The target is outer membrane protein assembly factor BamD from Bdellovibrionales.

Target sequence: MFFRLLILSIILSACSHSFDTSTSQGLLKKAQYLSKSGQYIEARKELENIINSTAPYSAKASAQWELAEISFKKEEFAQAELEYNQGLQIFSKSPLVKQFQYKKALSLYRQLPEKYQRDLSNAPRAILQFQNFIISYPKNPLAKDAKKYIAKIQSLLFKKALYVANFYFEQKKFKAASKRFQKISRAHSSAPLLFKATLSTYKAGYDNWTYYYKKLRRRFPKSSEVGRLKTLLNL

Starting minibinder sequence: MSEEKKKNLKELKQAFSDLIDSLKDIKTAIEQYEQAVLNGASKEELKKALNKIKIEVKIFAEDYEDFKKKLKKFLS

Predicted complex (target, then binder):
Amino acid sequence: MFFRLLILSIILSACSHSFDTSTSQGLLKKAQYLSKSGQYIEARKELENIINSTAPYSAKASAQWELAEISFKKEEFAQAELEYNQGLQIFSKSPLVKQFQYKKALSLYRQLPEKYQRDLSNAPRAILQFQNFIISYPKNPLAKDAKKYIAKIQSLLFKKALYVANFYFEQKKFKAASKRFQKISRAHSSAPLLFKATLSTYKAGYDNWTYYYKKLRRRFPKSSEVGRLKTLLNL
Amino acid sequence: MSEEKKKNLKELKQAFSDLIDSLKDIKTAIEQYEQAVLNGASKEELKKALNKIKIEVKIFAEDYEDFKKKLKKFLS
Repeated sequence: MFFRLLILSIILSACSHSFDTSTSQGLLKKAQYLSKSGQYIEARKELENIINSTAPYSAKASAQWELAEISFKKEEFAQAELEYNQGLQIFSKSPLVKQFQYKKALSLYRQLPEKYQRDLSNAPRAILQFQNFIISYPKNPLAKDAKKYIAKIQSLLFKKALYVANFYFEQKKFKAASKRFQKISRAHSSAPLLFKATLSTYKAGYDNWTYYYKKLRRRFPKSSEVGRLKTLLNL
Repeated sequence: MSEEKKKNLKELKQAFSDLIDSLKDIKTAIEQYEQAVLNGASKEELKKALNKIKIEVKIFAEDYEDFKKKLKKFLS
């Protein structure tokens, strides 16, 4: 008997006493509790009700934030991106605008595959959003993290570009390999990349292989790649 | 066409091809500077990116002088 009354008292206290549902702050705390307890459908309904009510601007902005955070926790990153962006558009005067902008960029990043061989077509959008955050909030502590994410995305793009160029080279598609290695070698200075740019361009039958060989000799004169090309191309 | 003229033409075509590739290197260096600005790069990083542009422009100027030499030789 006392055990059943105690459980009922705890439930009633948790639902009605801990949450003042006559205030927007109390409704937000209720929605946060529902989210923490894994009741995401109920939490979203409460948050949507706040957004669509006569609640103060700051409470609506906080509700929009919590809505996006649920999607992010559930790893629904496309939905989270959309909901953070809605926060930016609707609640542009909120102090949360910096957090909306950062988490929108992070949601785009989290949509990228971990393996660079996969589709990276969303990578330019993710970089652009992190760049926008850095430009808008250069002194914010998260700007340092945004720079790190840009570097991670650029590393994935470089690895994919190299993978595709090597794939064409191994398939003896030297014209395609040449175009790709030339472009990669302009962006990333290294003896191995200039070696591949020279060799692929020579094998493609393009006369401009000599430019990449000259660049290799000028910038990496003591590299083994210079000697290897002299042998391979009978120079 | 004489054998010497054929050789001079080949050298002229190669010098012109070098100009095209050196212009692509300048373009890439400029784009890298722009990306560094957009990425909030430090003053030191921006100086390095700007110096890359200067180096590529110097190389282009050398390639352009070589092209003018080859052109004069071919036309003479």

All structures and binding changes here come from computer modelling rather than measurement.

Q: After Asp18Ile in the binder's first helix, is it predicted to bind the target more or less avidly?

A: Much less avidly, the prediction suggests. Asp18 rests against the target's Tyr211 and forms a salt bridge with Lys214, whereas the candidate cannot be placed reliably. A branched, wholly nonpolar side chain may suit this partly polar spot poorly. The starting design remains the reference.

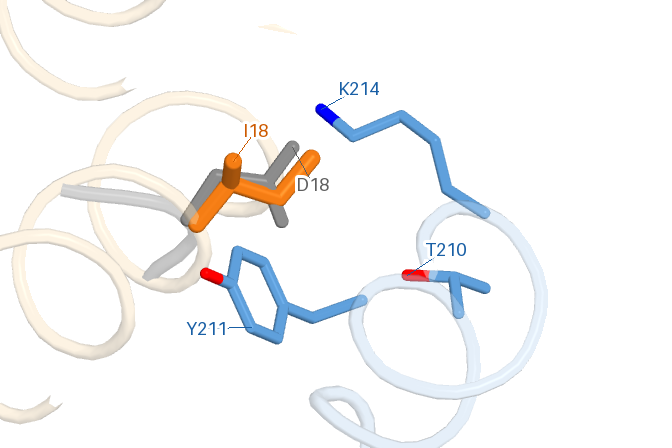
Asp18Ile is laid onto the earlier pose near target Thr210, Tyr211 and Lys214, with the old side chain gray, the new one orange and target residues blue. The close-ups each come from a single predicted structure, whose polar contacts are dashed; the discussion ignores those that don't recur across predictions.

Q: Would the binder be expected to bind better or worse after Asp21Trp, also in helix 1?

A: Far worse, by prediction. Asp21 hydrogen-bonds to the target's Asn208 and Tyr212 and lies against Tyr211 and Tyr212. With tryptophan, no trustworthy pose emerges. Its large ring probably neither fits the space nor replaces the carboxylate's hydrogen bonds, and the reference stands.

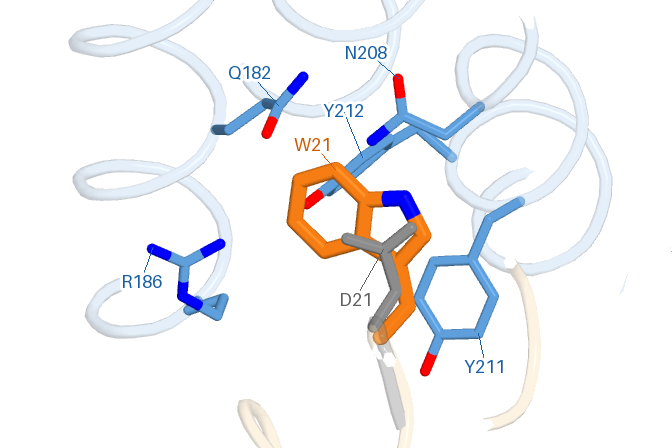
Asp21Trp is laid onto the earlier pose among target Arg186, Asn208, Tyr211 and Tyr212.

Q: Is the helix 1 combination of Asp21Glu, Gln35Phe and Leu38Lys harmful or helpful?

A: Helpful, according to the model. Glu21 keeps the aspartate's contacts and adds a salt bridge to the target's Arg186. Phe35 gives up a hydrogen bond to target Gln131 but settles against Ile127, Ile150 and Gln154, a largely greasy patch that should suit an aromatic ring. Lys38 leans on Gln131 as leucine does. No single substitution can be credited, and all three enter the new reference.

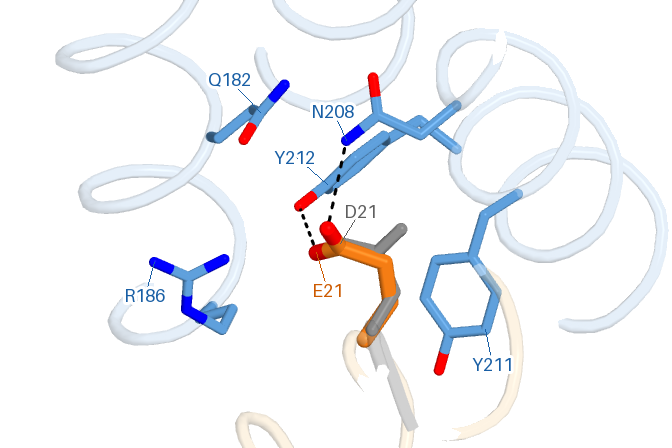
Asp21Glu is shown with target Arg186, Asn208, Tyr211 and Tyr212.

Q: How is binding affected by Ile59Asp in the binder's second helix?

A: Positively, in the prediction. Isoleucine only rests against the target's Arg218, while aspartate keeps that contact and forms a salt bridge with Arg219. An acid plausibly suits these neighbouring positive charges better than a hydrocarbon does. Elsewhere, the backbone at binder Glu21 gains a hydrogen bond with target Arg186, and binder Asp25 pairs with Arg186 and nestles against Lys215. This candidate becomes the reference.

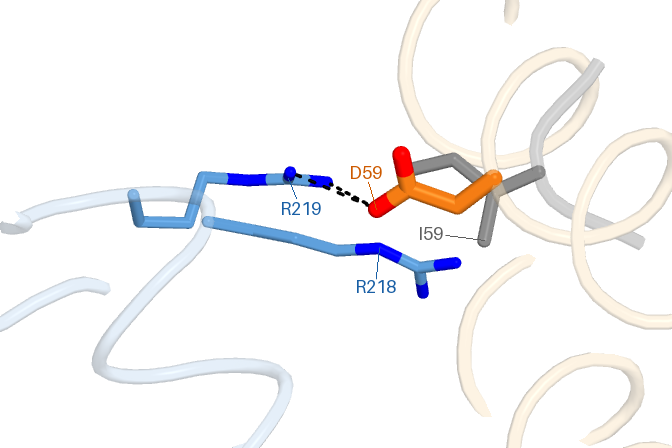
Ile59Asp is shown beside target Arg218 and Arg219.

Q: Do Asp18Glu, Asp25Glu and Asn39Ile, all in helix 1, improve or worsen binding?

A: They are predicted to worsen it, so the reference is kept. Glu18 adds contact with the target's Thr210, but Glu25 loses the salt bridge to Arg186 and the hydrogen bond to Tyr211. Ile39 trades a hydrogen bond to target Gln131 for packing against Gln131 and Ile134. The backbone bond at binder Glu21 and the contact from Lys38 also disappear. The added packing may not repay the polar losses, though the cause is not isolated.

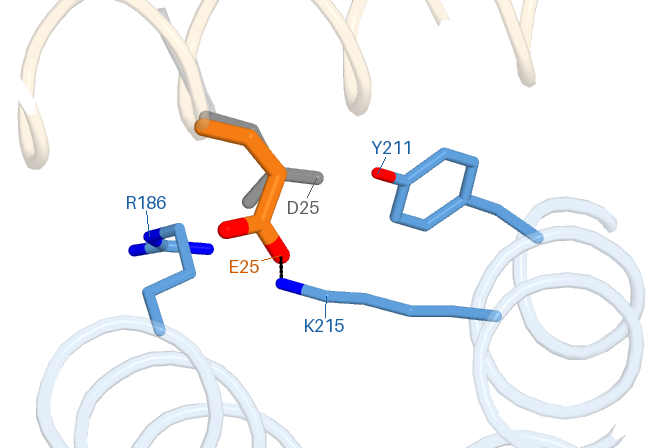
Asp25Glu is shown with target Arg186, Tyr211 and Lys215.

Q: Would a candidate with Ser22Asp, Glu56Asp and Asp63Gln be expected to bind less well than the reference?

A: Yes, much weaker binding is predicted. In helix 1, Asp22 gains a hydrogen bond to the target's Tyr211. In helix 2, however, the shorter Asp56 holds target Arg219 but loses Lys215, and neutral Gln63 gives up salt bridges with Lys214 and Arg218. Arg218 also switches from binder Glu62 to Asp59. A thinner network of charge pairs is a likely cause, and none of these substitutions is kept.

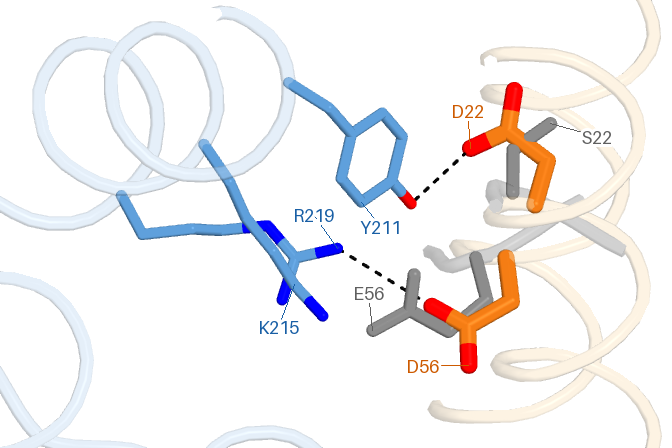
Glu56Asp and Ser22Asp are shown with target Tyr211, Lys215 and Arg219.

Q: After Asp25Ser in helix 1, is the binder predicted to hold the target more or less avidly?

A: Apparently neither; predicted binding is about the same. Serine loses the salt bridges to the target's Arg186 and Lys215, yet hydrogen-bonds to Tyr211 and Lys215. New contacts nearby, such as binder Asp18 with target Thr210, may compensate. Charge seems dispensable here when a small polar side chain remains. The reference keeps Asp25.

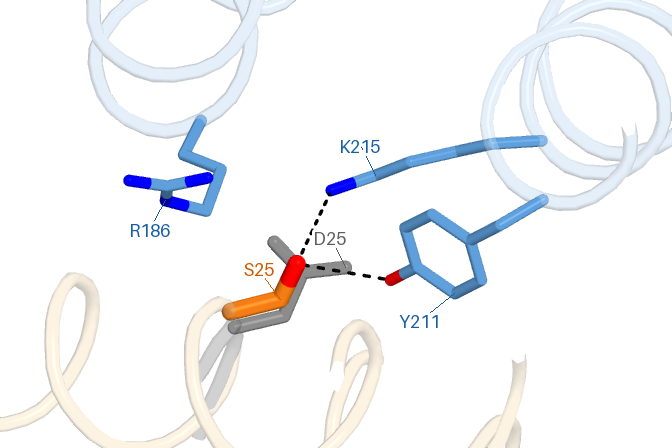
Asp25Ser is shown with target Arg186, Tyr211 and Lys215.

Q: Would predicted binding be better or worse after Lys24Arg, Asp59Gln and Glu62Gln?

A: Much worse, the model indicates, and the reference is unchanged. Lys24 in helix 1 lies against the target's Arg186, while Asp59 and Glu62 in helix 2 pair with Arg219 and Arg218, respectively. The candidate has no dependable pose to inspect. Neutralizing those acids probably costs attraction, though a bulkier positive group beside Arg186 could also contribute.

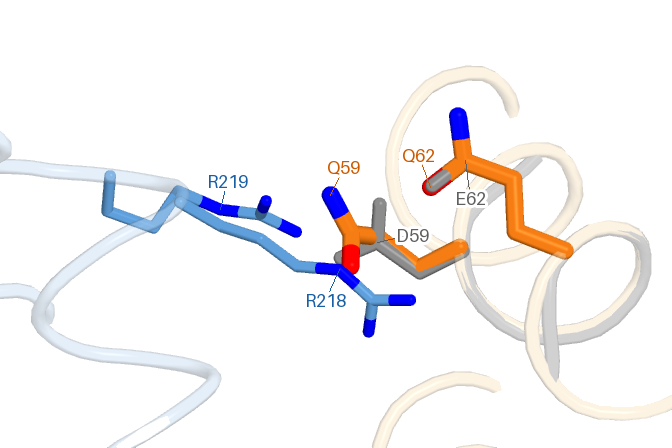
Asp59Gln and Glu62Gln are laid onto the earlier pose beside target Arg218 and Arg219.

Q: Is Ile55Leu in helix 2 harmful or helpful?

A: Neither, as modelled. Isoleucine only grazes the target's Arg219, and leucine lies more fully against it, while binder Asp25 loses its packing on target Lys215. Exchanging similar hydrocarbons at the interface's edge appears to matter little, so the reference retains Ile55.

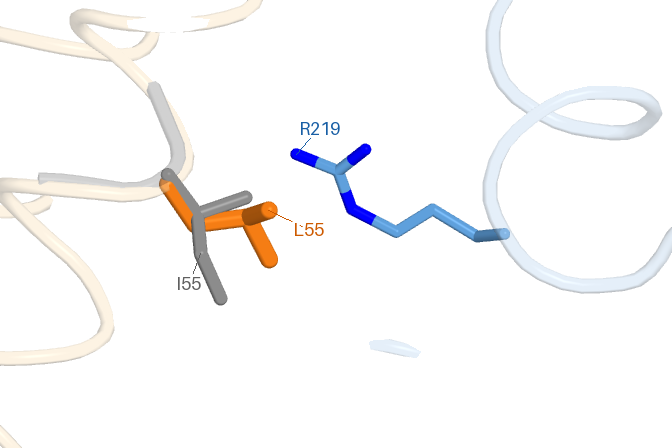
Ile55Leu is shown beside target Arg219.

Q: How is binding affected by Glu21Asp and Lys24Met in helix 1, together with Glu56Tyr in helix 2?

A: Very negatively, by prediction. Asp21 keeps the side-chain contacts, even the salt bridge to the target's Arg186, but the backbone hydrogen bond goes. Met24 rests on Arg186 as lysine does. Tyr56 merely lies against target Arg219, forfeiting salt bridges to it and Lys215. Binder Gln14 and Asp25 also lose polar contacts. The missing acid at 56 is a plausible but unproven cause, and the reference holds.

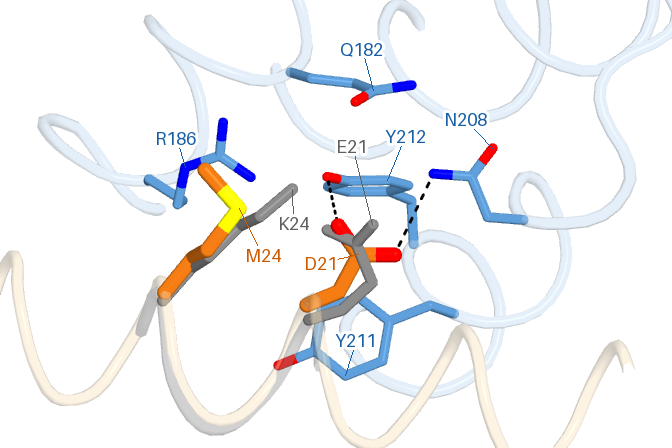
Glu21Asp and Lys24Met are shown with target Arg186, Asn208, Tyr211 and Tyr212.

Q: Do Phe35Asn, Lys52Gln and Asp63Ala improve or worsen binding?

A: The model says they worsen it. In helix 1, Asn35 abandons the target's Ile127, Ile150 and Gln154 and only brushes Gln131. In helix 2, position 52 is marginal with either residue, while Ala63 cannot pair with target Lys214 or Arg218. Either the lost ring or the lost charge could account for the decline. The reference stays.

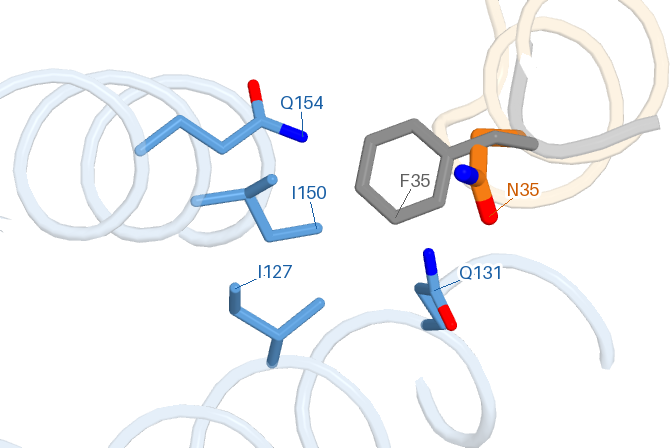
Phe35Asn is shown with target Ile127, Gln131, Ile150 and Gln154.

Q: Would the Asp18Tyr candidate, altered in helix 1, be expected to bind less well than the reference?

A: No, comparable binding is predicted. Tyrosine loses the salt bridge to the target's Lys214 but hydrogen-bonds to Thr210 and lies along Thr210, Tyr211 and Lys214. Binder Ser22 slips off Tyr211, while Asp59 gains a pairing with target Arg218. The earlier isoleucine result therefore probably reflects shape or missing polarity more than missing charge. Asp18 stays in the reference.

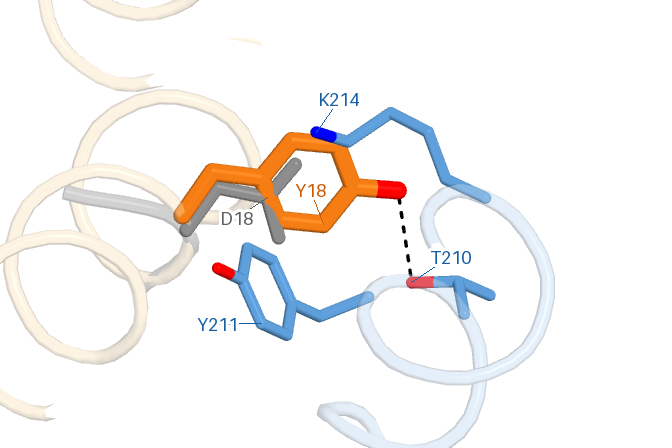
Asp18Tyr is shown with target Thr210, Tyr211 and Lys214.

Q: After Gln14Val and Glu21Ala in helix 1 and Asp63Asn in helix 2, is modelled binding more or less avid?

A: Far less avid, it seems from the model. Val14 cannot reproduce glutamine's hydrogen bonds to the target's Thr210 and Asp207 backbone. Ala21 touches Tyr211 but loses Arg186, Asn208 and Tyr212. Asn63 offers a hydrogen bond to target Lys214 in place of the salt bridges. These polar losses probably add up, and the reference is retained.

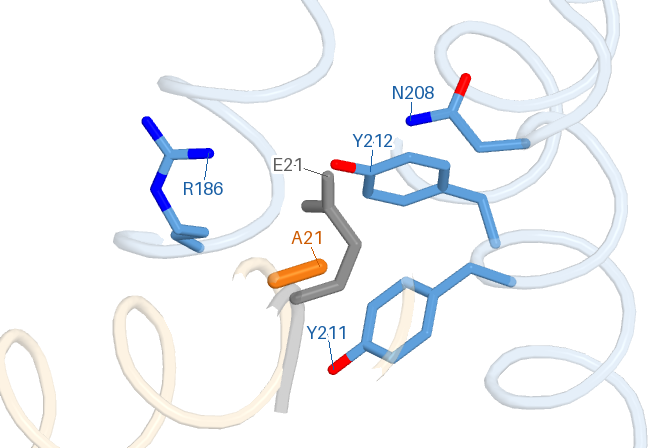
Glu21Ala is shown with target Arg186, Asn208, Tyr211 and Tyr212.

Q: Would the binder be expected to bind better or worse after Lys24Ser, Phe35Tyr and Asn39Gln in helix 1?

A: Much worse, as computed. Ser24 still touches the target's Arg186, but Tyr35 leaves the patch around Ile127 and Ile150, and Gln39 keeps Ile150 while losing its hydrogen bond to Gln131. Tyrosine's hydroxyl may be unwelcome in that greasy patch, although the other substitutions could share the blame. The reference is not replaced.

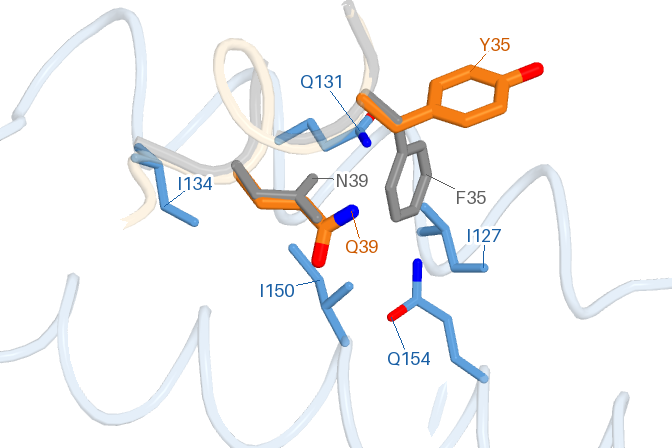
Asn39Gln and Phe35Tyr are shown with target Ile127, Gln131, Ile134, Ile150 and Gln154.

Q: Is Lys38Met in helix 1 harmful or helpful?

A: Neither, the prediction suggests. Methionine rests on the target's Gln131 just as lysine does, so the contact seems to rely on the hydrocarbon stretch rather than the charge. The reference keeps Lys38.

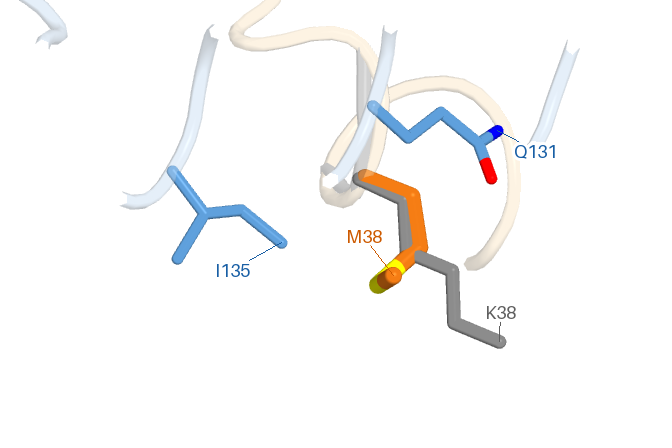
Lys38Met is shown beside target Gln131 and Ile135.

The best design overall carries Asp21Glu, Gln35Phe, Leu38Lys and Ile59Asp. It has a confidently modelled interface and is predicted to bind far better than the starting design.

Final sequence: MSEEKKKNLKELKQAFSDLIESLKDIKTAIEQYEFAVKNGASKEELKKALNKIKIEVKDFAEDYEDFKKKLKKFLS

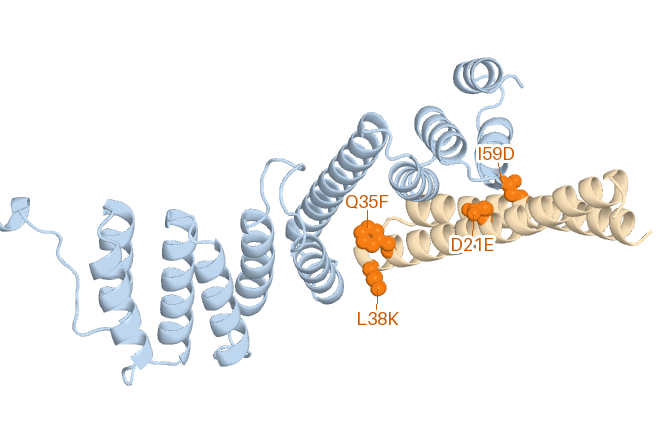
The final complex shows the target in pale blue, the binder in pale orange and the side chains that differ from the start as orange spheres.

The predictions favor an acidic face on binder helix 2, with Glu56, Asp59, Glu62 and Asp63 meeting the target's Lys214, Lys215, Arg218 and Arg219. Of these, only the benefit of Asp59 is shown by a substitution made alone. On helix 1, they favor a carboxylate at 21 for target Arg186, Asn208 and Tyr212, and phenylalanine at 35 for the patch around target Ile127 and Ile150. Hydrogen-bonding amides at binder positions 14 and 39 also appear worth keeping, though they are changed only in combinations.

There is predicted latitude for tyrosine at binder position 18, serine at 25, methionine at 38 and leucine at 55. The predictions argue against isoleucine at 18 and tryptophan at 21 and, less directly, against polar replacements for Phe35 or neutralizing the acids of helix 2.